Engineer: A helical glutamate, hydrogen-bonded to the backbone of a nanobody's CDR2 loop, marks this site on a bacteriocin immunity protein from Lactococcus.

The target is: MMGEKQVFNKQKTNDFKDLEREVLSELKDIIENSVTTNFEKEKVSIAVDLIEKGVSLSNVLRRLQITFVGKTQSPALKIFNKKISHYLRESQIFGTAFMGSTTSL

The starting nanobody is: EVQLVESGGGLVKPGGSLRLSCAASGFTFYGYIMAWFRQAPGKEREFVSKILLFGTTVYADSVKGRFTISRDNAKNSLYLQMNSLRAEDTAVYYCARFDGSYDNDIPIWGQGTLVTVSS

Folding the sequences together gives this model.
Amino acid sequence: MMGEKQVFNKQKTNDFKDLEREVLSELKDIIENSVTTNFEKEKVSIAVDLIEKGVSLSNVLRRLQITFVGKTQSPALKIFNKKISHYLRESQIFGTAFMGSTTSL
Amino acid sequence: EVQLVESGGGLVKPGGSLRLSCAASGFTFYGYIMAWFRQAPGKEREFVSKILLFGTTVYADSVKGRFTISRDNAKNSLYLQMNSLRAEDTAVYYCARFDGSYDNDIPIWGQGTLVTVSS
């Protein structure tokens, strides 16, 4: 049974880096989108900067979502945050240990 | 229960084409990285292709230009179009689900579908 669940370690680091690049591309596209508000551009730009400086992807994305709790979002940001919320739900068990350090952007 | 069921494998001549399908159930399909891996007899399972959360695709060098991964989120299905098949593409092909977690990302595997490329 152990052999059926062997972890493919050589793929994990590449998958994370590929996801980070995809997310950065999506966030940069949101900044350039004509429907994105000035407030949204400010907060998404902070998120991009933090990711590029090496802050963990899940930390930045959780903080971006907290920033917009209870706020109306442009269509582009809303679609992005909806997809990301599912990804963060899977990793939120690992992120529960960091709940006390998570703040808005 | 999470399930991945591959289909579409078979016997094909070199230069031929096949389309593999993977039916997913038991989870929110659009929120996961999905991938194809393959395992030839006597070899380690190897990466073929993946499709990320926003549709970005990545291919192993050995299949670039010949294989195309796609997903249909409305049908909870993953596909692999394989063209210009070669004998070295003979393998069991596996659908896999990944969440992109840096640590402890254990994939969920399907049972596999056999592709045989032979004269």

Analyst: That is the target's E22, numbering each chain sequentially rather than by an antibody scheme. All structures here are predicted, and every verdict on binding is computed from them, not measured. Binder residues L52 to T56 surround E22, binder K50 forms salt bridges with target D15 and D18, and CDR1 meets target H86 and E90.

Engineer: What does F54→Y do in the binder's CDR2?

Analyst: It ranks far lower than the start, which remains the template, our best design so far. F54 nestles among target E22, E26, F80, K83 and I84, whereas the tyrosine candidate cannot be placed reliably. This partly hydrophobic pocket may have no room or partner for a hydroxyl.

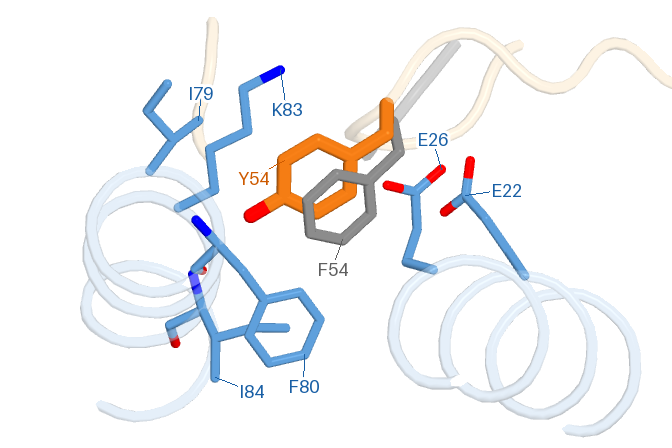
F54→Y laid onto the earlier pose, with the old side chain gray, the new one orange, and target residues including E22, F80 and I84 blue. Here and below, any dashes link polar atoms that lie close in one sampled model; a bond that most other predictions lack is treated as absent in the text.

Engineer: And D99→L, in CDR3?

Analyst: It is predicted to boost binding and joins the template. D99 puts a negative charge near target E90, while leucine rests against both E90 and S91. Relief of repulsion and added packing probably contribute, although binder F47 loses its contact with target Q11.

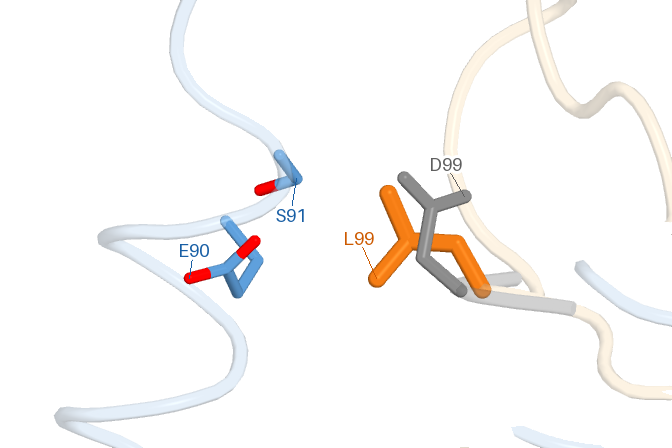
D99→L beside target E90 and S91.

Engineer: How does L52→P fare in CDR2?

Analyst: It is far inferior by the score. L52 lies against target D18 and E22, and with proline no dependable complex emerges. Proline removes leucine's reach and may also distort the loop that holds E22.

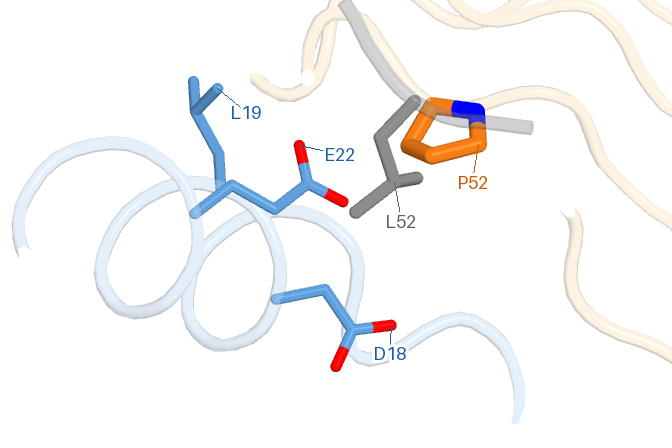
L52→P with target D18, L19 and E22.

Engineer: What about L53→I next door?

Analyst: It ranks about level, so the template keeps leucine. Isoleucine preserves the contact with target L19 and the backbone hydrogen bond to E22. It leaves target Y87 and trades a backbone bond to K83 for packing there, apparently an even exchange.

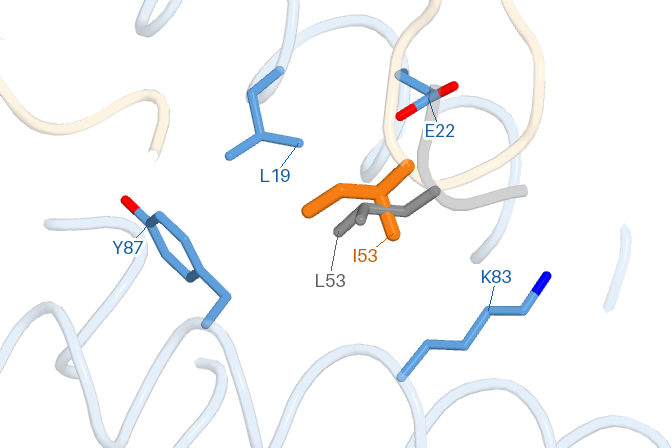
L53→I among target L19, E22, K83 and Y87.

Engineer: And F54→Y on the template that carries L99?

Analyst: It is expected to hurt badly here too. The snug fit of F54 by target F80 and I84 again gives way to an uncertain pose, so the CDR3 edit does not rescue it.

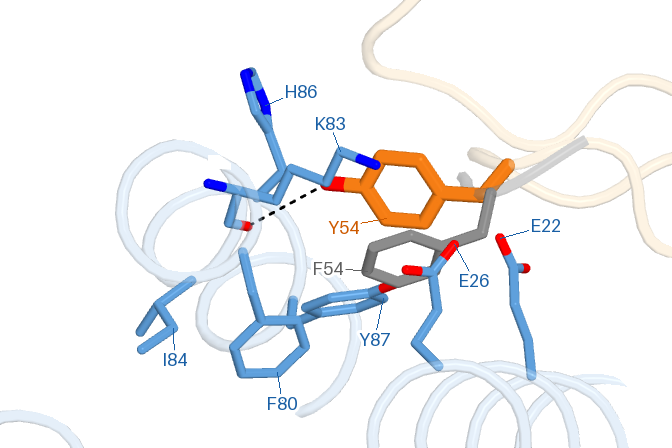
F54→Y with target E22, E26, F80, K83 and I84.

Engineer: What happens with L53→K?

Analyst: This candidate ranks far lower and has no trustworthy pose. Although target E22 is nearby, leucine's side chain sits against target L19 and Y87, where burying a charge is probably costly.

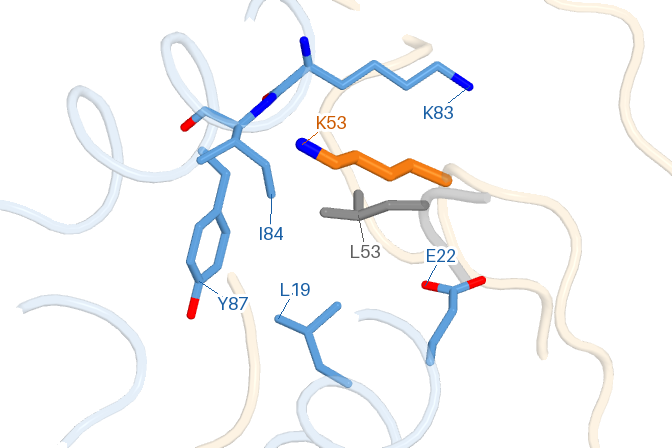
L53→K laid onto the earlier pose, near target L19, E22 and Y87.

Engineer: How about V58→Y, further along CDR2?

Analyst: It is superior by the score and is carried forward. Valine only grazes target D18, while tyrosine lies against it, and binder K50 gives up its own packing there. The larger ring plausibly covers surface that valine can hardly reach.

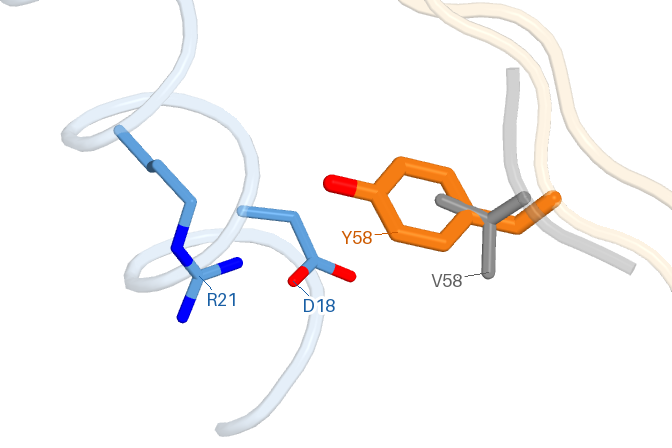
V58→Y beside target D18 and R21.

Engineer: What does T28→R do in CDR1?

Analyst: Predicted binding is about unchanged, and T28 stays. Arginine exchanges contact with target H86 for R89 and E90, forming a salt bridge with E90. Repulsion from R89 may offset that. Elsewhere, binder Y32 and L99 gain target F94, while binder L53 loses its bond to target K83 and binder F98 leaves target Q11.

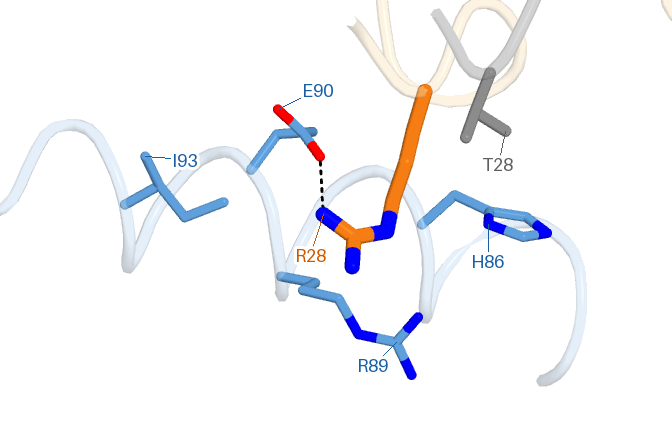
T28→R with target H86, R89 and E90.

Engineer: And F54→E?

Analyst: It is predicted to diminish binding sharply, and the candidate finds no reliable placement. A carboxylate replaces the ring beside target F80 and I84, likely sacrificing hydrophobic contact while repelling target E22 and E26.

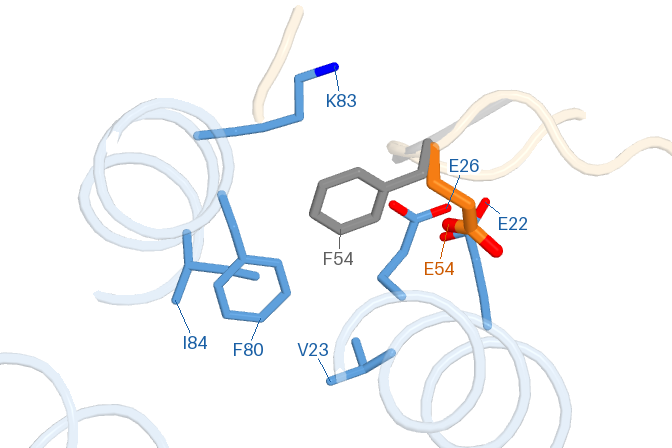
F54→E laid onto the earlier pose, among target E22, E26, F80 and I84.

Engineer: Where does L52→N land?

Analyst: Far lower than the template. Leucine's fit against target D18 and E22 is replaced by a pose too uncertain to read. Taken with proline, this suggests that the position needs leucine's nonpolar bulk, even beside acidic residues.

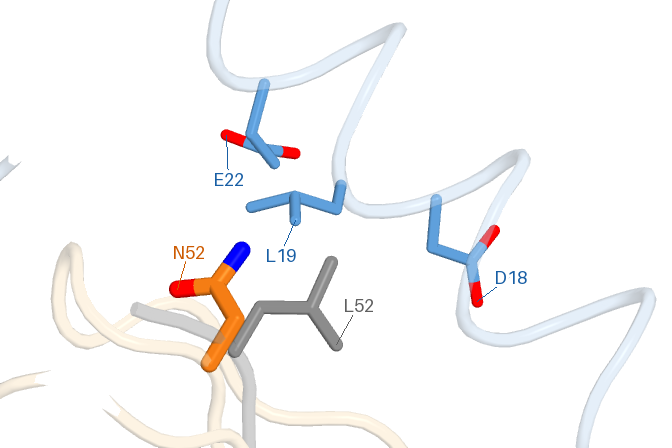
L52→N near target D18, L19 and E22.

Engineer: What about T56→S in CDR2?

Analyst: It is roughly equal by the score and is not adopted. Serine keeps threonine's packing and its backbone and side-chain hydrogen bonds with target E22, so the methyl seems dispensable. Binder L53 loses touch with target Y87 at no evident cost.

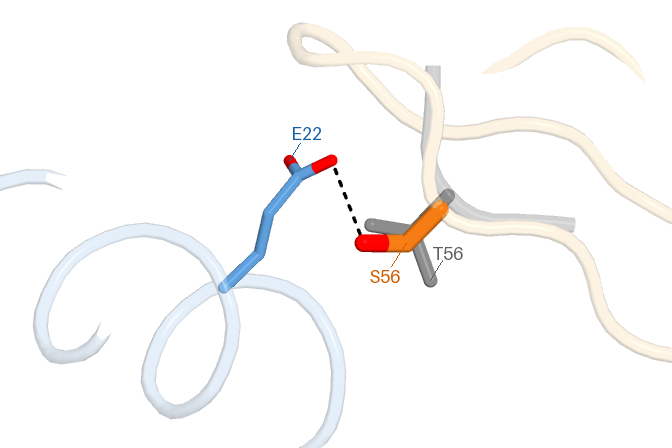
T56→S beside target E22.

Engineer: And L53→Y?

Analyst: It is expected to hurt. Tyrosine retains leucine's contacts with target L19 and Y87 and the backbone bonds to E22 and K83, so the contacts do not explain the drop. A larger, more polar side chain may simply fit less comfortably.

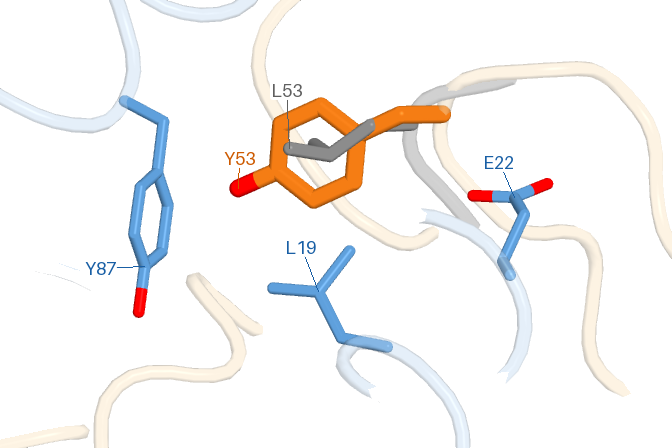
L53→Y with target L19, E22 and Y87.

Engineer: How does N104→D do in CDR3?

Analyst: The ranking hardly moves, and the template stands. N104 has no consistent partner, and aspartate merely brushes target K12 and F94, probably too lightly for its charge to matter.

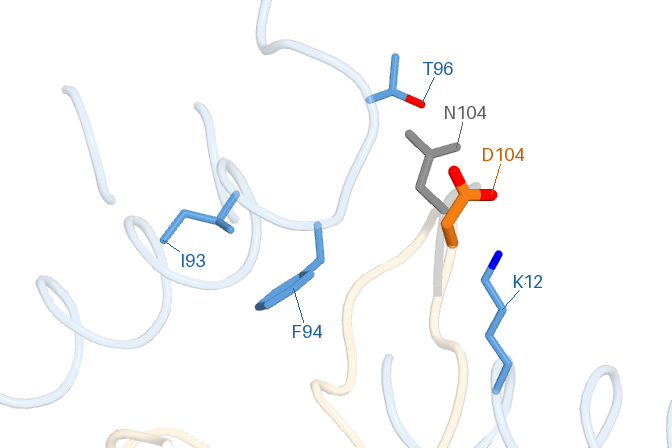
N104→D near target K12 and F94.

Engineer: What comes of T28→P?

Analyst: It is expected neither to help nor to hurt, so threonine remains. Proline meets target H86 as threonine does. Binder Y32 shifts from target E90 to H86, losing its hydrogen bond, which suggests that this edge tolerates some rearrangement.

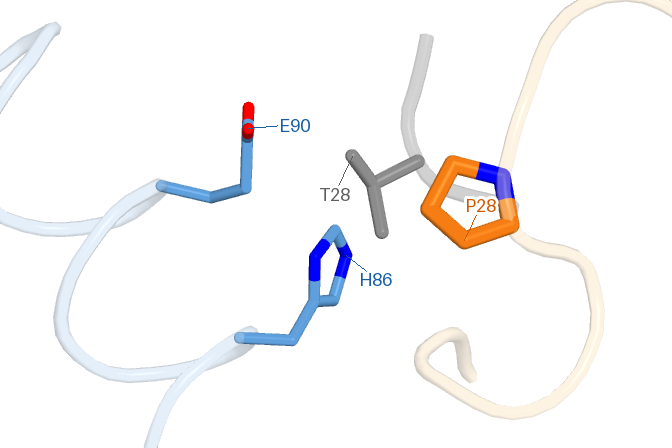
T28→P with target H86 and E90.

Engineer: And L53→Q?

Analyst: That candidate is far inferior by the score, with no credible docking. Glutamine is neutral, so polarity even without charge seems unwelcome where leucine meets target L19 and Y87.

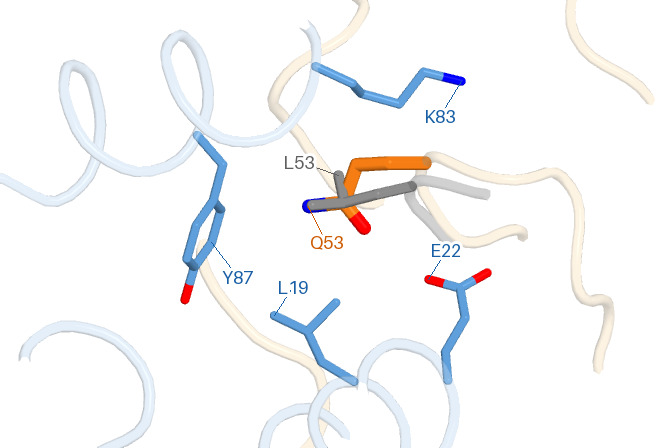
L53→Q laid onto the earlier pose, beside target L19, E22, K83 and Y87.

Engineer: What about L53→R?

Analyst: It is predicted to diminish binding greatly, again without a settled pose. A long cation probably suits leucine's place against target L19 poorly, especially with target K83 close by.

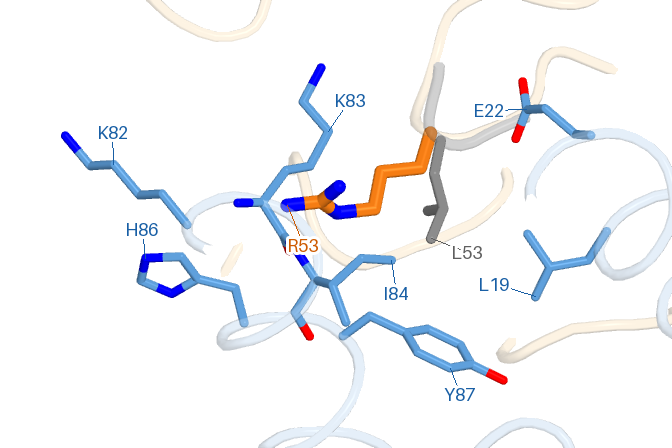
L53→R laid onto the earlier pose, among target L19, E22, K83 and Y87.

Engineer: How does Y102→R fare in CDR3?

Analyst: It ranks higher and becomes the template. Tyrosine only skims target F16 in the preceding template, whereas arginine lies against it, possibly through a cation–π interaction. Other shifts may contribute: binder Y32 and K50 gain packing with target H86 and D18 respectively, while binder L53 and F98 lose target Y87 and Q11.

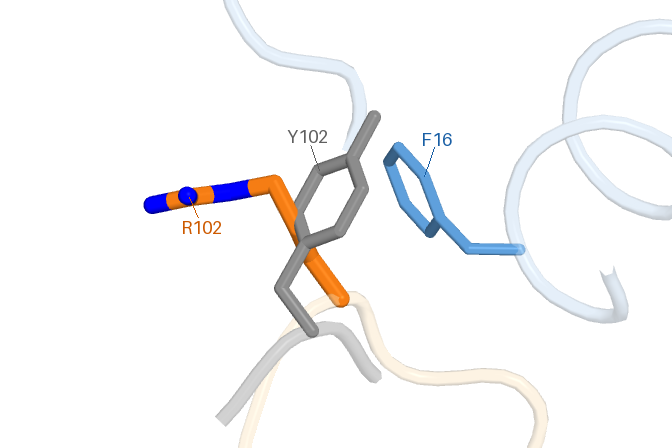
Y102→R beside target F16.

Engineer: Which design is best overall?

Analyst: The one carrying D99→L/V58→Y/Y102→R, which ranks far higher than the start and has a confidently predicted interface.

Its sequence is: EVQLVESGGGLVKPGGSLRLSCAASGFTFYGYIMAWFRQAPGKEREFVSKILLFGTTYYADSVKGRFTISRDNAKNSLYLQMNSLRAEDTAVYYCARFLGSRDNDIPIWGQGTLVTVSS

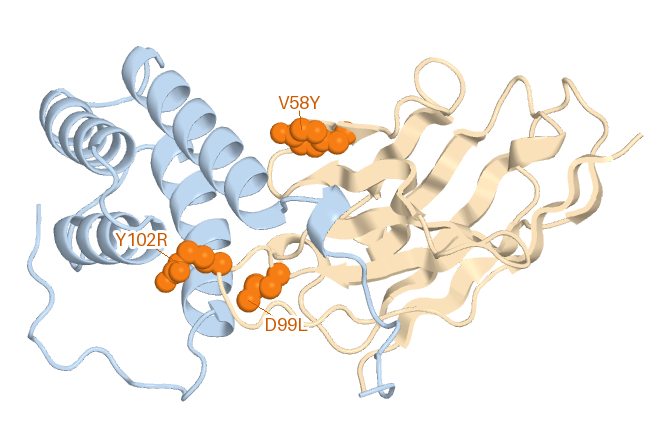
The whole final complex, with the target pale blue, the binder pale orange, and the side chains of D99→L/V58→Y/Y102→R as orange spheres.

Engineer: What does this target want from a binder?

Analyst: The predictions favor a CDR2 whose backbone grips target E22 and whose central side chains are hydrophobic: leucine at binder position 52, leucine or isoleucine at 53 against target L19, and phenylalanine at 54 by target F80 and I84. Threonine or serine serves at binder position 56. Binder K50's salt bridges and W109's contact with target F8 persist, though no edit tests them.

Around that core, they favor tyrosine at binder position 58 against target D18, leucine at 99 beside target E90, and arginine at 102 against target F16. Binder positions 28 and 104 appear indifferent to the edits tried. The predictions disfavor proline or asparagine at 52, polar or charged side chains at 53, including tyrosine, an acid at 99, and either glutamate or even an added hydroxyl at 54.